# Fitting an antibody to the mixed-charge loop surface of a DUF1540 domain

The difficulty of this site is that it offers little grease to hold on to. It is mostly loops, with several acidic side chains, a couple of arginines and many small polar residues, so a binder must satisfy charges and backbone polar groups as well as fill space. The target is a DUF1540 domain-containing protein from Eubacteriales, and the binder is an antibody Fv with a heavy chain (HC) and a light chain (LC). The structures and outcomes below were all computed by models, and no experiment has checked any of them.

Target sequence: MTSLQCDVKNCANFRDGCCCRPSIQVEGCTARGCDQTYCSSFQEKDGAFSNSCSCSVPNTALEIRCTAGNCVHQKNNACTASMISVCGSTACRKDETECASFSLN

Starting antibody, the first parent sequence: VH: EVQLVESGGDLVKPGGSLKLSCAASGFTFSLYNMSWVRQTPDKRLEWVATIKNYESSTYYPDSVKGRFTISRDNAKNTLYLQMSSLKSEDSAMYYCARIDSGNRIYLDYWGQGTLVTVSA VL: DIVMTQSPSSLTVTAGEKVTMSCTSSQSLLNFGKGKNRLTWYQQKPGQPPKVLIYWASTRESGVPDRFTGSGSGTDFTLTISSVQAEDLAVYYCQNYQNQRITFGGGTKLELK

Structure prediction before any mutation:
Amino acid sequence: MTSLQCDVKNCANFRDGCCCRPSIQVEGCTARGCDQTYCSSFQEKDGAFSNSCSCSVPNTALEIRCTAGNCVHQKNNACTASMISVCGSTACRKDETECASFSLN
Amino acid sequence: EVQLVESGGDLVKPGGSLKLSCAASGFTFSLYNMSWVRQTPDKRLEWVATIKNYESSTYYPDSVKGRFTISRDNAKNTLYLQMSSLKSEDSAMYYCARIDSGNRIYLDYWGQGTLVTVSA
Amino acid sequence: DIVMTQSPSSLTVTAGEKVTMSCTSSQSLLNFGKGKNRLTWYQQKPGQPPKVLIYWASTRESGVPDRFTGSGSGTDFTLTISSVQAEDLAVYYCQNYQNQRITFGGGTKLELK
Repeated sequence: MTSLQCDVKNCANFRDGCCCRPSIQVEGCTARGCDQTYCSSFQEKDGAFSNSCSCSVPNTALEIRCTAGNCVHQKNNACTASMISVCGSTACRKDETECASFSLN
Repeated sequence: EVQLVESGGDLVKPGGSLKLSCAASGFTFSLYNMSWVRQTPDKRLEWVATIKNYESSTYYPDSVKGRFTISRDNAKNTLYLQMSSLKSEDSAMYYCARIDSGNRIYLDYWGQGTLVTVSA
Repeated sequence: DIVMTQSPSSLTVTAGEKVTMSCTSSQSLLNFGKGKNRLTWYQQKPGQPPKVLIYWASTRESGVPDRFTGSGSGTDFTLTISSVQAEDLAVYYCQNYQNQRITFGGGTKLELK
């Protein structure tokens, strides 16, 4: 379990700097910088019911699955960091997000 | 030694098209995100396009979206910018730039630029 | 999009003087994952492409003289040259890279008397 801070306000799973999912997937199998990673669990708010988020309690910690094998925190397709940040405050697409805690081996 | 060499800048009429190239050497090109940045005559720098080391992800400011297409050929170590529907405000020196592969997140190497002039 | 505003647009100083220029952003540039501001300063000498001076608002790039100091956090940033030398004649740009988008300030031109 890893603490997550997320600023991706346009994600349907976003609530108050946290994520409502029990787990997320970070992609970046060839990444050598944080801007070569992204949260593939991102879902853009489509505007229809952004005010009716079904998530009642955001998770302060969750499972982080990760393909970024060049990151010091990744082992066995999972993040081993105690805390990470996902950024993308104006993202409209998943590839506009990133794992800001990515650290190259 | 990292080198980026732009080419293809020319004088074109409004509404015209032009394709810029950037030849990269001295590094493993396929590992880096790449950008085009232009400098207008008033010396303002303006980001034009970014492409990730995977060609499927591209990014543009609204000023060029729909008119410009960034692409890359990793086998040829070459970055491209296809420009169409050119306007006078597109007149600039166009730089090819490499995005740092660490967590520093800046444009660490720039070419010398290629000049694009759009006038009647 | 984040708007980057630099001031002043131009400075004329005597060699050896201390110079301060500012960059403000329309949104915080603090990366809360690492506590680092995503603010880069570039120097562009006449006839050359821009070159990185300072990254993360305050960290000097390798080979940059100690007289260059970056400071600030959040939305307000400063580049200081403690004793201007002739080779410092250039335009200085601040730049942010967030959300896969890159924005530059308008530049500050440094001239010597």

Numbering runs sequentially along each chain. Residues marked HC or LC are the binder's.

## 1. Histidine in place of HC Ser101

This mutation, in CDR-H3, scored above the parent sequence and was predicted to be beneficial. Ser101 had made only slight contact with target Arg32 and Gly33, whereas His101 packed against Arg32. The neighboring HC Gly102 also gained a backbone-to-backbone hydrogen bond with Cys34. The larger, aromatic side chain probably covered the arginine better than serine could. His101 was carried forward.

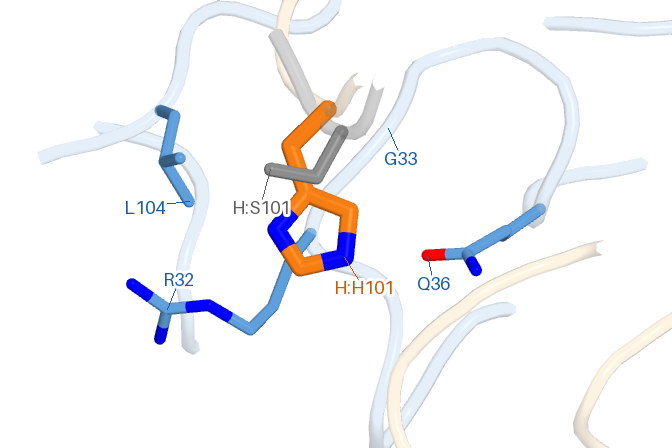
Close-up of histidine (orange) in place of HC Ser101 (gray), with target Arg32, Gly33, Gln36 and Leu104 in blue. In every panel, a dashed line is a polar contact in that particular model; the text counts only contacts that most of the models share.

## 2. Asparagine in place of HC Leu31, glutamate in place of LC Phe32, histidine in place of LC Tyr97

The triple mutant scored far below the parent and was predicted to be strongly deleterious. In the parent, HC Leu31 packed on Arg32, LC Phe32 lay against Gln5, Cys6, Asp7 and Ser85, and LC Tyr97 both packed on and hydrogen-bonded to Asp35. The mutant's modelled pose was too uncertain to read new contacts from. A plausible contributor is glutamate's negative charge arriving beside Asp7, but the three mutations were not separated. The parent stayed as it was.

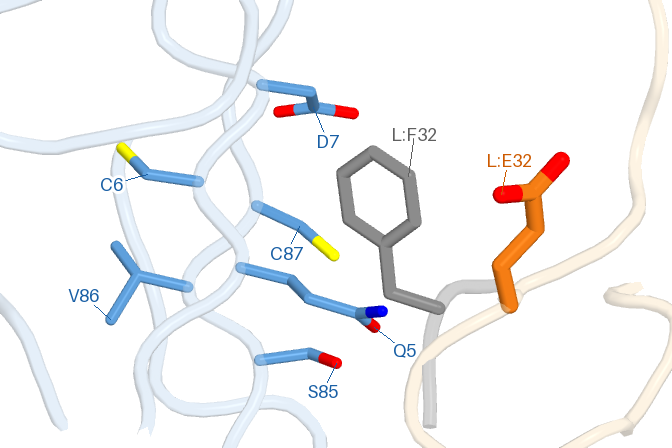
Close-up of glutamate in place of LC Phe32, laid onto the parent's pose, with target Gln5, Cys6, Asp7, Ser85, Val86 and Cys87 drawn.

## 3. Lysine in place of LC Gln100

Made alone in CDR-L3, this mutation scored below the parent and was predicted to be deleterious. Gln100 had packed on Glu96. Lys100 instead packed on Asp35 and hydrogen-bonded to the backbone of Asp95 and Thr97. Elsewhere, HC Lys52 lost its hydrogen bond to the backbone of Asp35, and HC Gly102 lost its backbone bond to Cys34. Those losses may have outweighed the new contacts, though a positive charge looks sensible here on paper. Gln100 was kept.

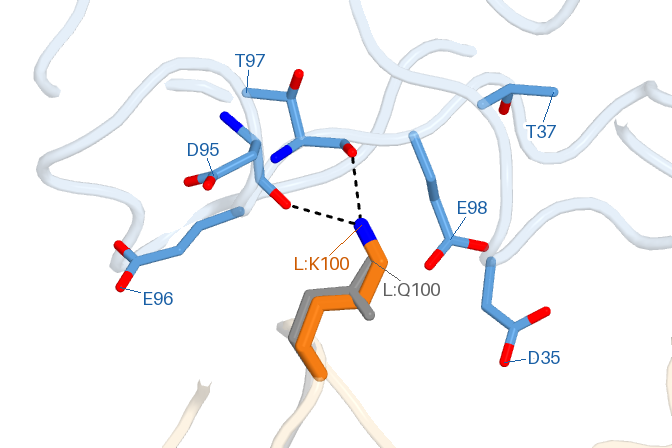
Close-up of lysine in place of LC Gln100, with target Asp35, Thr37, Asp95, Glu96, Thr97 and Glu98 drawn.

## 4. Glutamate in place of HC Lys52, glutamine in place of HC Thr58

This CDR-H2 double mutant scored far below the parent, a strongly deleterious prediction. Lys52 had used its side chain to hydrogen-bond to the backbone of Asp35 and Asp95, while Thr58 had bonded to Arg93 through its own backbone. No trustworthy pose emerged for the mutant. Swapping a positive for a negative charge near two aspartates likely hurt, although glutamine's share is unknown. Neither mutation was retained.

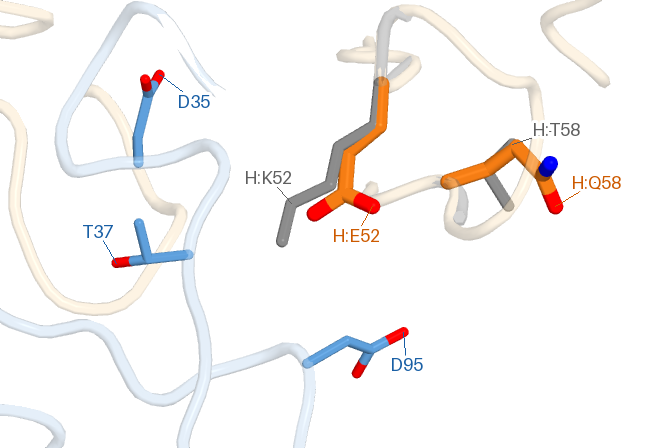
Close-up of glutamate in place of HC Lys52 and glutamine in place of HC Thr58, laid onto the parent's pose, with target Asp35, Thr37 and Asp95 drawn.

## 5. Isoleucine in place of HC Asn103, tyrosine in place of LC Gly33

The pair was predicted to be strongly deleterious, scoring far below the parent. HC Asn103, in CDR-H3, had packed on Cys34 and hydrogen-bonded to the backbone of Phe102. LC Gly33, in CDR-L1, had made only light contact with Gln5 and Ser85. The new contacts could not be modelled reliably. Isoleucine's side chain cannot form asparagine's hydrogen bond, which may explain part of the drop; tyrosine's effect was not isolated. Both positions reverted.

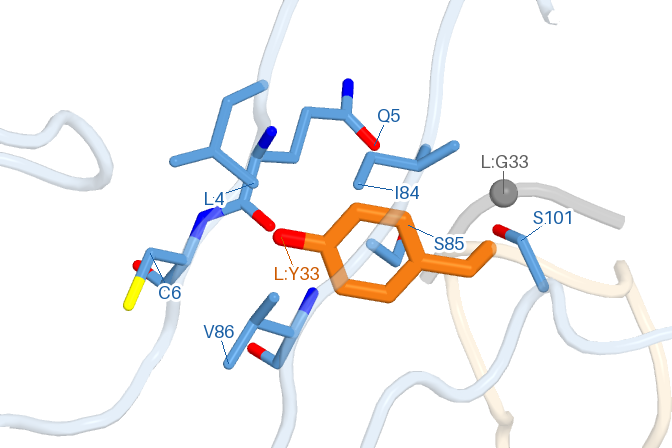
Close-up of tyrosine in place of LC Gly33, laid onto the parent's pose, with target Leu4, Gln5, Cys6, Ile84, Ser85, Val86 and Ser101 drawn.

## 6. Tyrosine in place of HC Leu31, isoleucine in place of LC Phe32, serine in place of LC Asn99

Together these mutations were predicted to be beneficial, and the mutant scored above the parent. HC Tyr31 kept Leu31's packing on Arg32 and its backbone hydrogen bond to Gln36. LC Ile32 still packed on Gln5, Cys6 and Asp7, without Phe32's contact with Ser85. LC Asn99 had packed on Gly88 and bonded to Ser89 and Thr90; Ser99 concentrated on Thr90, bonding to both its side chain and backbone. The small, polar serine may suit this spot, but no single mutation can claim the gain. All three joined the parent.

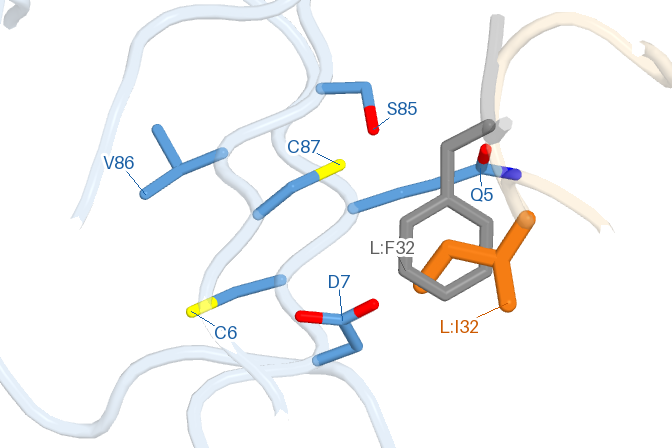
Close-up of isoleucine in place of LC Phe32, with target Gln5, Cys6, Asp7, Ser85, Val86 and Cys87 drawn.

## 7. Arginine in place of HC Tyr54, threonine in place of HC Ser57, serine in place of LC Arg38

This mutant scored below the parent and was predicted to be deleterious. HC Tyr54 had packed on Thr30, which Arg54 scarcely reached. HC Ser57's hydrogen bond to Asp95 gave way to packing by Thr57. LC Arg38 had formed a salt bridge with Glu98, and Ser38 had no steady contact with the target. Losing that charge pair is a reasonable suspect, but the combination hides each contribution. The parent was unchanged.

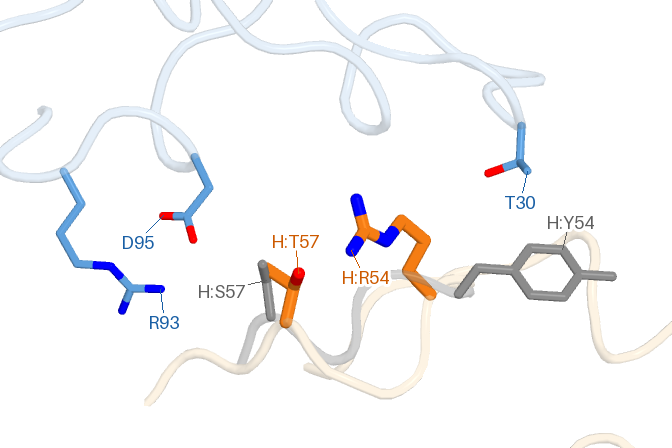
Close-up of threonine in place of HC Ser57 and arginine in place of HC Tyr54, with target Thr30, Arg93 and Asp95 drawn.

## 8. Valine in place of HC Gly102, tyrosine in place of LC Arg38, glycine in place of LC Tyr97

The model placed this mutant far below the parent, predicting a strongly deleterious effect. None of the three new residues held a steady contact with the target. Arg38's salt bridge with Glu98 was lost, as was Tyr97's light contact with Asp35 and Glu98. HC Arg104 formed a replacement salt bridge with Glu98, yet the score still fell. Removing two light-chain side chains that faced this acidic patch probably cost more than was regained. None of the mutations was adopted.

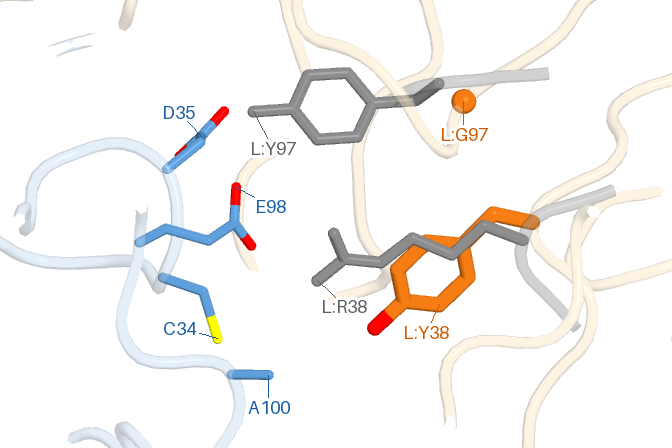
Close-up of tyrosine in place of LC Arg38 and glycine in place of LC Tyr97, with target Cys34, Asp35, Glu98 and Ala100 drawn.

## 9. Glutamine in place of LC Asn31, glutamate in place of LC Gln98

The double mutant scored above the parent, so the pair was predicted to be beneficial. Gln31, in CDR-L1, touched its surroundings as lightly as Asn31 had. In CDR-L3, Gln98 had hydrogen-bonded to the Ser89 side chain; Glu98 kept that bond, added one to the Ser89 backbone, and packed on Ser89 and Thr90. The extra polar contacts offer a likely reason, although the mutations were not tested apart. Both entered the parent.

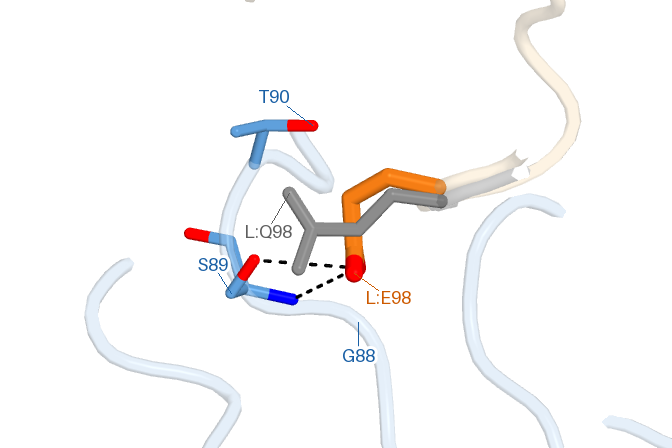
Close-up of glutamate in place of LC Gln98, with target Gly88, Ser89 and Thr90 drawn.

## 10. Lysine in place of LC Gln100

Revisited on the updated parent, this mutation was predicted to be neutral, scoring about level. Gln100 now hydrogen-bonded to the backbone of Asp35 and packed on Glu96. Lys100 kept both contacts, added a bond to the Asp95 backbone, and packed on Asp35. Meanwhile, HC Asn53 lost its bond to the Thr30 backbone, and LC Tyr97 lost its bond to target Glu98. Gains and losses may simply have balanced. Gln100 remained in the parent.

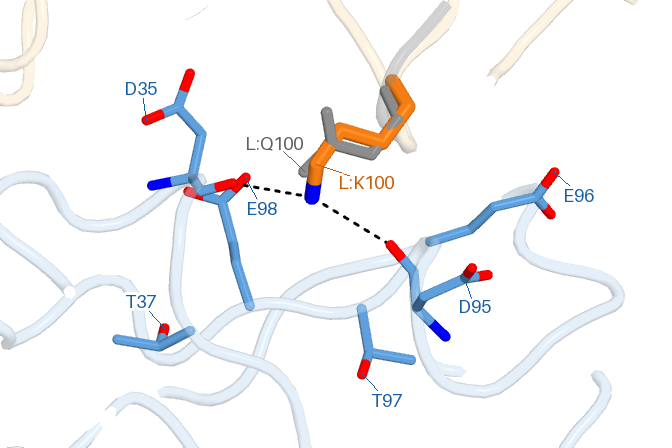
Close-up of lysine in place of LC Gln100 on the updated parent, with target Asp35, Thr37, Asp95, Glu96, Thr97 and Glu98 drawn.

## 11. Arginine in place of HC Tyr59, tryptophan in place of LC Ser99

This pair scored far below the parent and was predicted to be strongly deleterious. HC Tyr59 had packed on Arg93, Asp95 and Glu96 and bonded to the Asp95 backbone. Arg59 kept only Glu96, through packing and a salt bridge. LC Ser99 had hydrogen-bonded along Ser89, Thr90 and Ala91; Trp99 packed on Cys87, Gly88, Glu96 and Glu98 without those bonds. Bulk in place of a small polar group is one likely cause, but the contacts alone cannot divide the blame. The parent held.

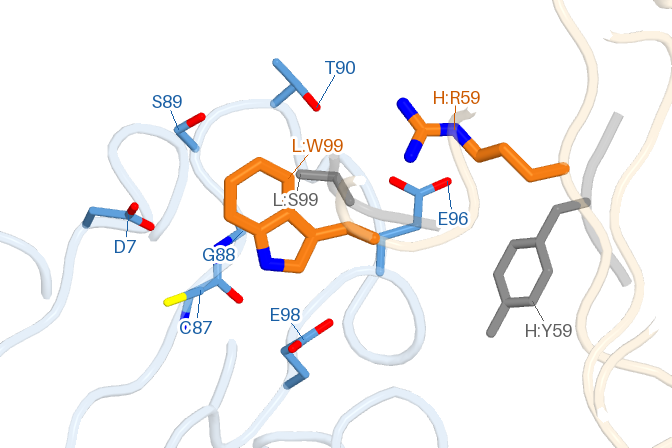
Close-up of tryptophan in place of LC Ser99 and arginine in place of HC Tyr59, with target Asp7, Cys87, Gly88, Ser89, Thr90, Glu96 and Glu98 drawn.

## 12. Histidine in place of HC Tyr32, glutamate in place of HC Asn33, tyrosine in place of HC Gly102

The triple mutant was predicted to be strongly deleterious, with a score far below the parent's. Asn33, in CDR-H1, had hydrogen-bonded to Asp35 and Gln36 and packed on Gln36. Tyr32 and Gly102 had made only light contacts. The mutant's pose was not dependable. Glutamate at position 33 would bring a negative charge toward Asp35, a probable penalty, though the other two mutations may also have mattered. All three were dropped.

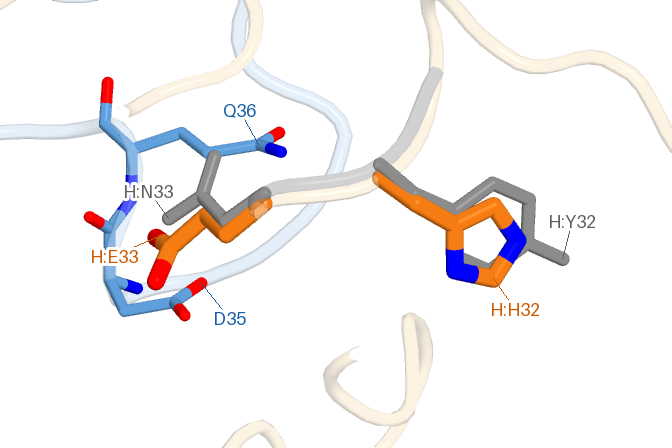
Close-up of glutamate in place of HC Asn33 and histidine in place of HC Tyr32, laid onto the parent's pose, with target Asp35 and Gln36 drawn.

## 13. Tryptophan in place of HC Asn53, asparagine in place of LC Tyr97, glycine in place of LC Ser99

This combination scored far below the parent, another strongly deleterious prediction. HC Asn53 had bonded to the Thr30 backbone and packed on Gln36, LC Tyr97 had bonded to target Glu98, and LC Ser99 had bonded along Ser89, Thr90 and Ala91. The new contacts could not be resolved with confidence. Glycine has no side chain with which to replace serine's hydrogen bonds, which may account for some of the loss. The parent was left alone.

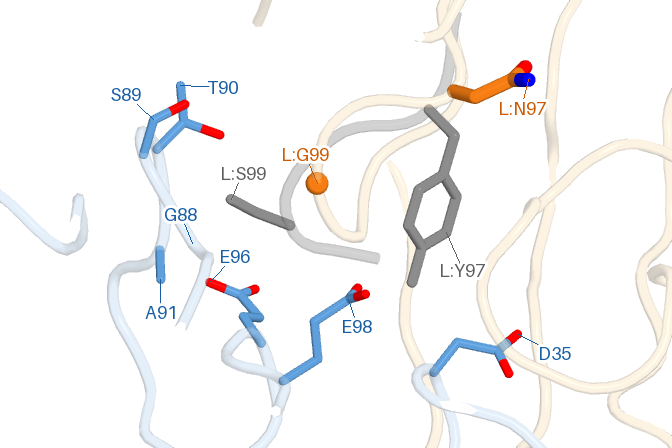
Close-up of glycine in place of LC Ser99 and asparagine in place of LC Tyr97, laid onto the parent's pose, with target Asp35, Gly88, Ser89, Thr90, Ala91, Glu96 and Glu98 drawn.

## 14. Leucine in place of LC Gly33, arginine in place of LC Tyr97

The two mutations together were predicted to be neutral, scoring about the same as the parent. Gly33 had barely met the target, while Leu33 packed on Met83, Ile84 and Ser85. Arg97 exchanged Tyr97's hydrogen bond with target Glu98 for a salt bridge. HC Asn53 lost its bond to the Thr30 backbone, and LC Ile32 no longer packed on Asp7. The contacts alone do not explain why the apparent gains brought no advantage. Neither mutation was carried forward.

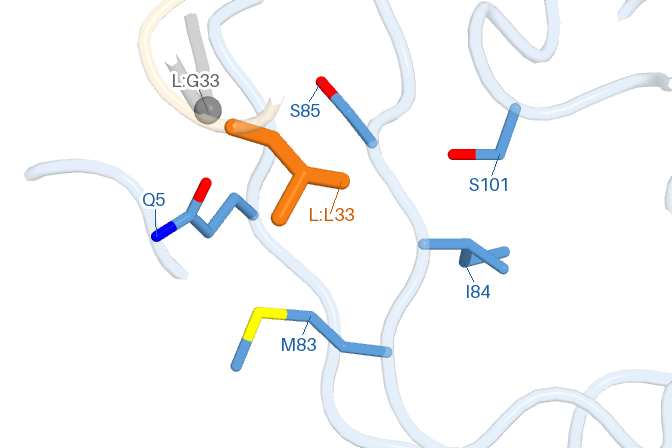
Close-up of leucine in place of LC Gly33, with target Gln5, Met83, Ile84, Ser85 and Ser101 drawn.

## 15. Tyrosine in place of HC Asn53, asparagine in place of LC Ser99

The double mutant scored far below the parent and was predicted to be strongly deleterious. HC Tyr53 gained contacts, bonding to Thr30 and the Ala31 backbone and packing on Thr30 and Gln36. LC Asn99, however, kept only its packing on Gly88 and its bond to the Thr90 side chain, losing serine's bonds to the backbone of Ser89, Thr90 and Ala91. Those lost bonds are a likely factor, with tyrosine's part unresolved. Asn53 and Ser99 stayed.

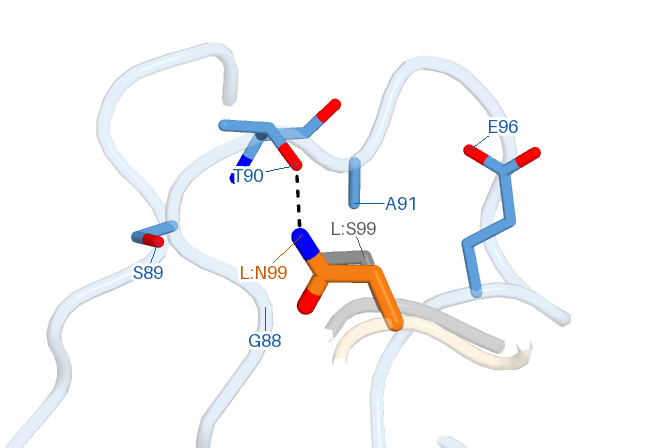
Close-up of asparagine in place of LC Ser99, with target Gly88, Ser89, Thr90, Ala91 and Glu96 drawn.

## 16. Tyrosine in place of HC Asn53, tyrosine in place of LC Glu98

This mutant scored below the parent, so the pair was predicted to be deleterious. HC Tyr53 made the same new contacts with Thr30, Ala31 and Gln36 as before. LC Glu98 had hydrogen-bonded to the side chain and backbone of Ser89, whereas Tyr98 only brushed Asp7, Ser89 and Thr90. Loss of the carboxylate's hydrogen bonds probably contributed, but the two tyrosines were not separated. Both were set aside.

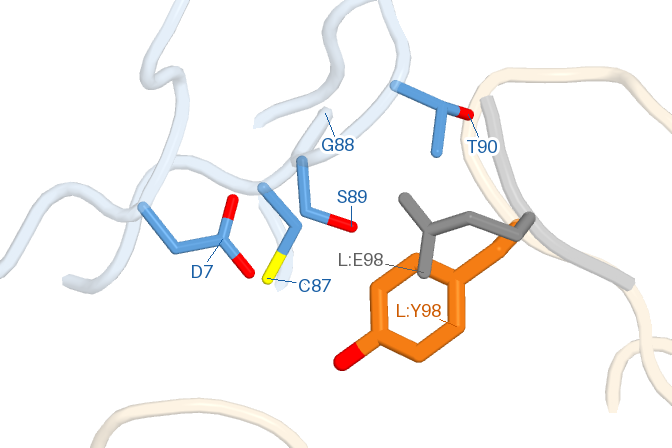
Close-up of tyrosine in place of LC Glu98, with target Asp7, Cys87, Gly88, Ser89 and Thr90 drawn.

## 17. Aspartate in place of HC Tyr54, tyrosine in place of HC Ile105

The pair scored above the parent and was predicted to be beneficial. Tyr54 had packed on Thr30; Asp54 hydrogen-bonded to it instead. Ile105, in CDR-H3, had packed on Asp35, while Tyr105 packed on and hydrogen-bonded to target Glu98. LC Tyr97 shifted from Glu98 to Asp35, where it both packed and bonded. Replacing a greasy side chain with one that can also hydrogen-bond plausibly suited this acidic patch, though aspartate may have helped too. Both mutations were adopted.

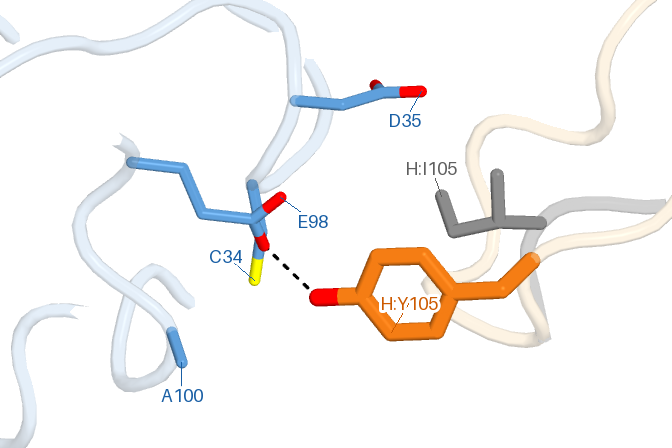
Close-up of tyrosine in place of HC Ile105, with target Cys34, Asp35, Glu98 and Ala100 drawn.

## The resulting sequence

That last mutant was the best of the series. It scored far above the starting antibody, and its modelled interface was a confident one. It carried HC Tyr31, Asp54, His101 and Tyr105, with LC Gln31, Ile32, Glu98 and Ser99.

Best design: VH: EVQLVESGGDLVKPGGSLKLSCAASGFTFSYYNMSWVRQTPDKRLEWVATIKNDESSTYYPDSVKGRFTISRDNAKNTLYLQMSSLKSEDSAMYYCARIDHGNRYYLDYWGQGTLVTVSA VL: DIVMTQSPSSLTVTAGEKVTMSCTSSQSLLQIGKGKNRLTWYQQKPGQPPKVLIYWASTRESGVPDRFTGSGSGTDFTLTISSVQAEDLAVYYCQNYESQRITFGGGTKLELK

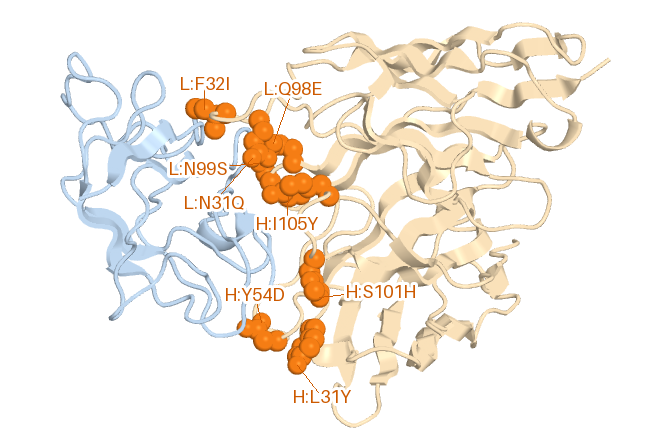
The whole final complex, with the target in pale blue, the binder in pale orange, and the side chains that differ from the start as orange spheres.

## What this target wants from a binder

The predictions favored a small, hydrogen-bonding residue at LC 99, facing Ser89 to Ala91. Serine served best there; tryptophan, glycine and asparagine all appeared in mutants that scored far lower, though always with partners. Next door, LC 98 favored glutamate's hydrogen bonds to Ser89 over tyrosine, again with partners present.

Around Asp35, Asp95, Glu96 and Glu98, the predictions favored positive or neutral hydrogen-bonding side chains. LC Arg38 paired with Glu98, and both mutants lacking it lost ground. HC Tyr105 added a further contact with Glu98. Glutamate at HC 52 or HC 33 is best avoided, since both came in poor mutants. More positive charge was no sure gain: lysine at LC 100 went from deleterious to neutral as the parent changed.

HC Asn33 and Tyr59 are worth keeping for their polar contacts, as is HC Asn53, where neither tyrosine nor tryptophan came with a better score. LC 97 favored tyrosine; arginine was tolerated alongside leucine at LC 33. LC 32, near Asp7, seemed to favor a hydrophobic side chain over glutamate, though partners were present there too.

At Arg32, the clearest lesson is histidine at HC 101, the one beneficial mutation tested alone. Tyrosine at HC 31 packed there too, and aspartate at HC 54 bonded to nearby Thr30, but each arrived in company, so their individual value remains open.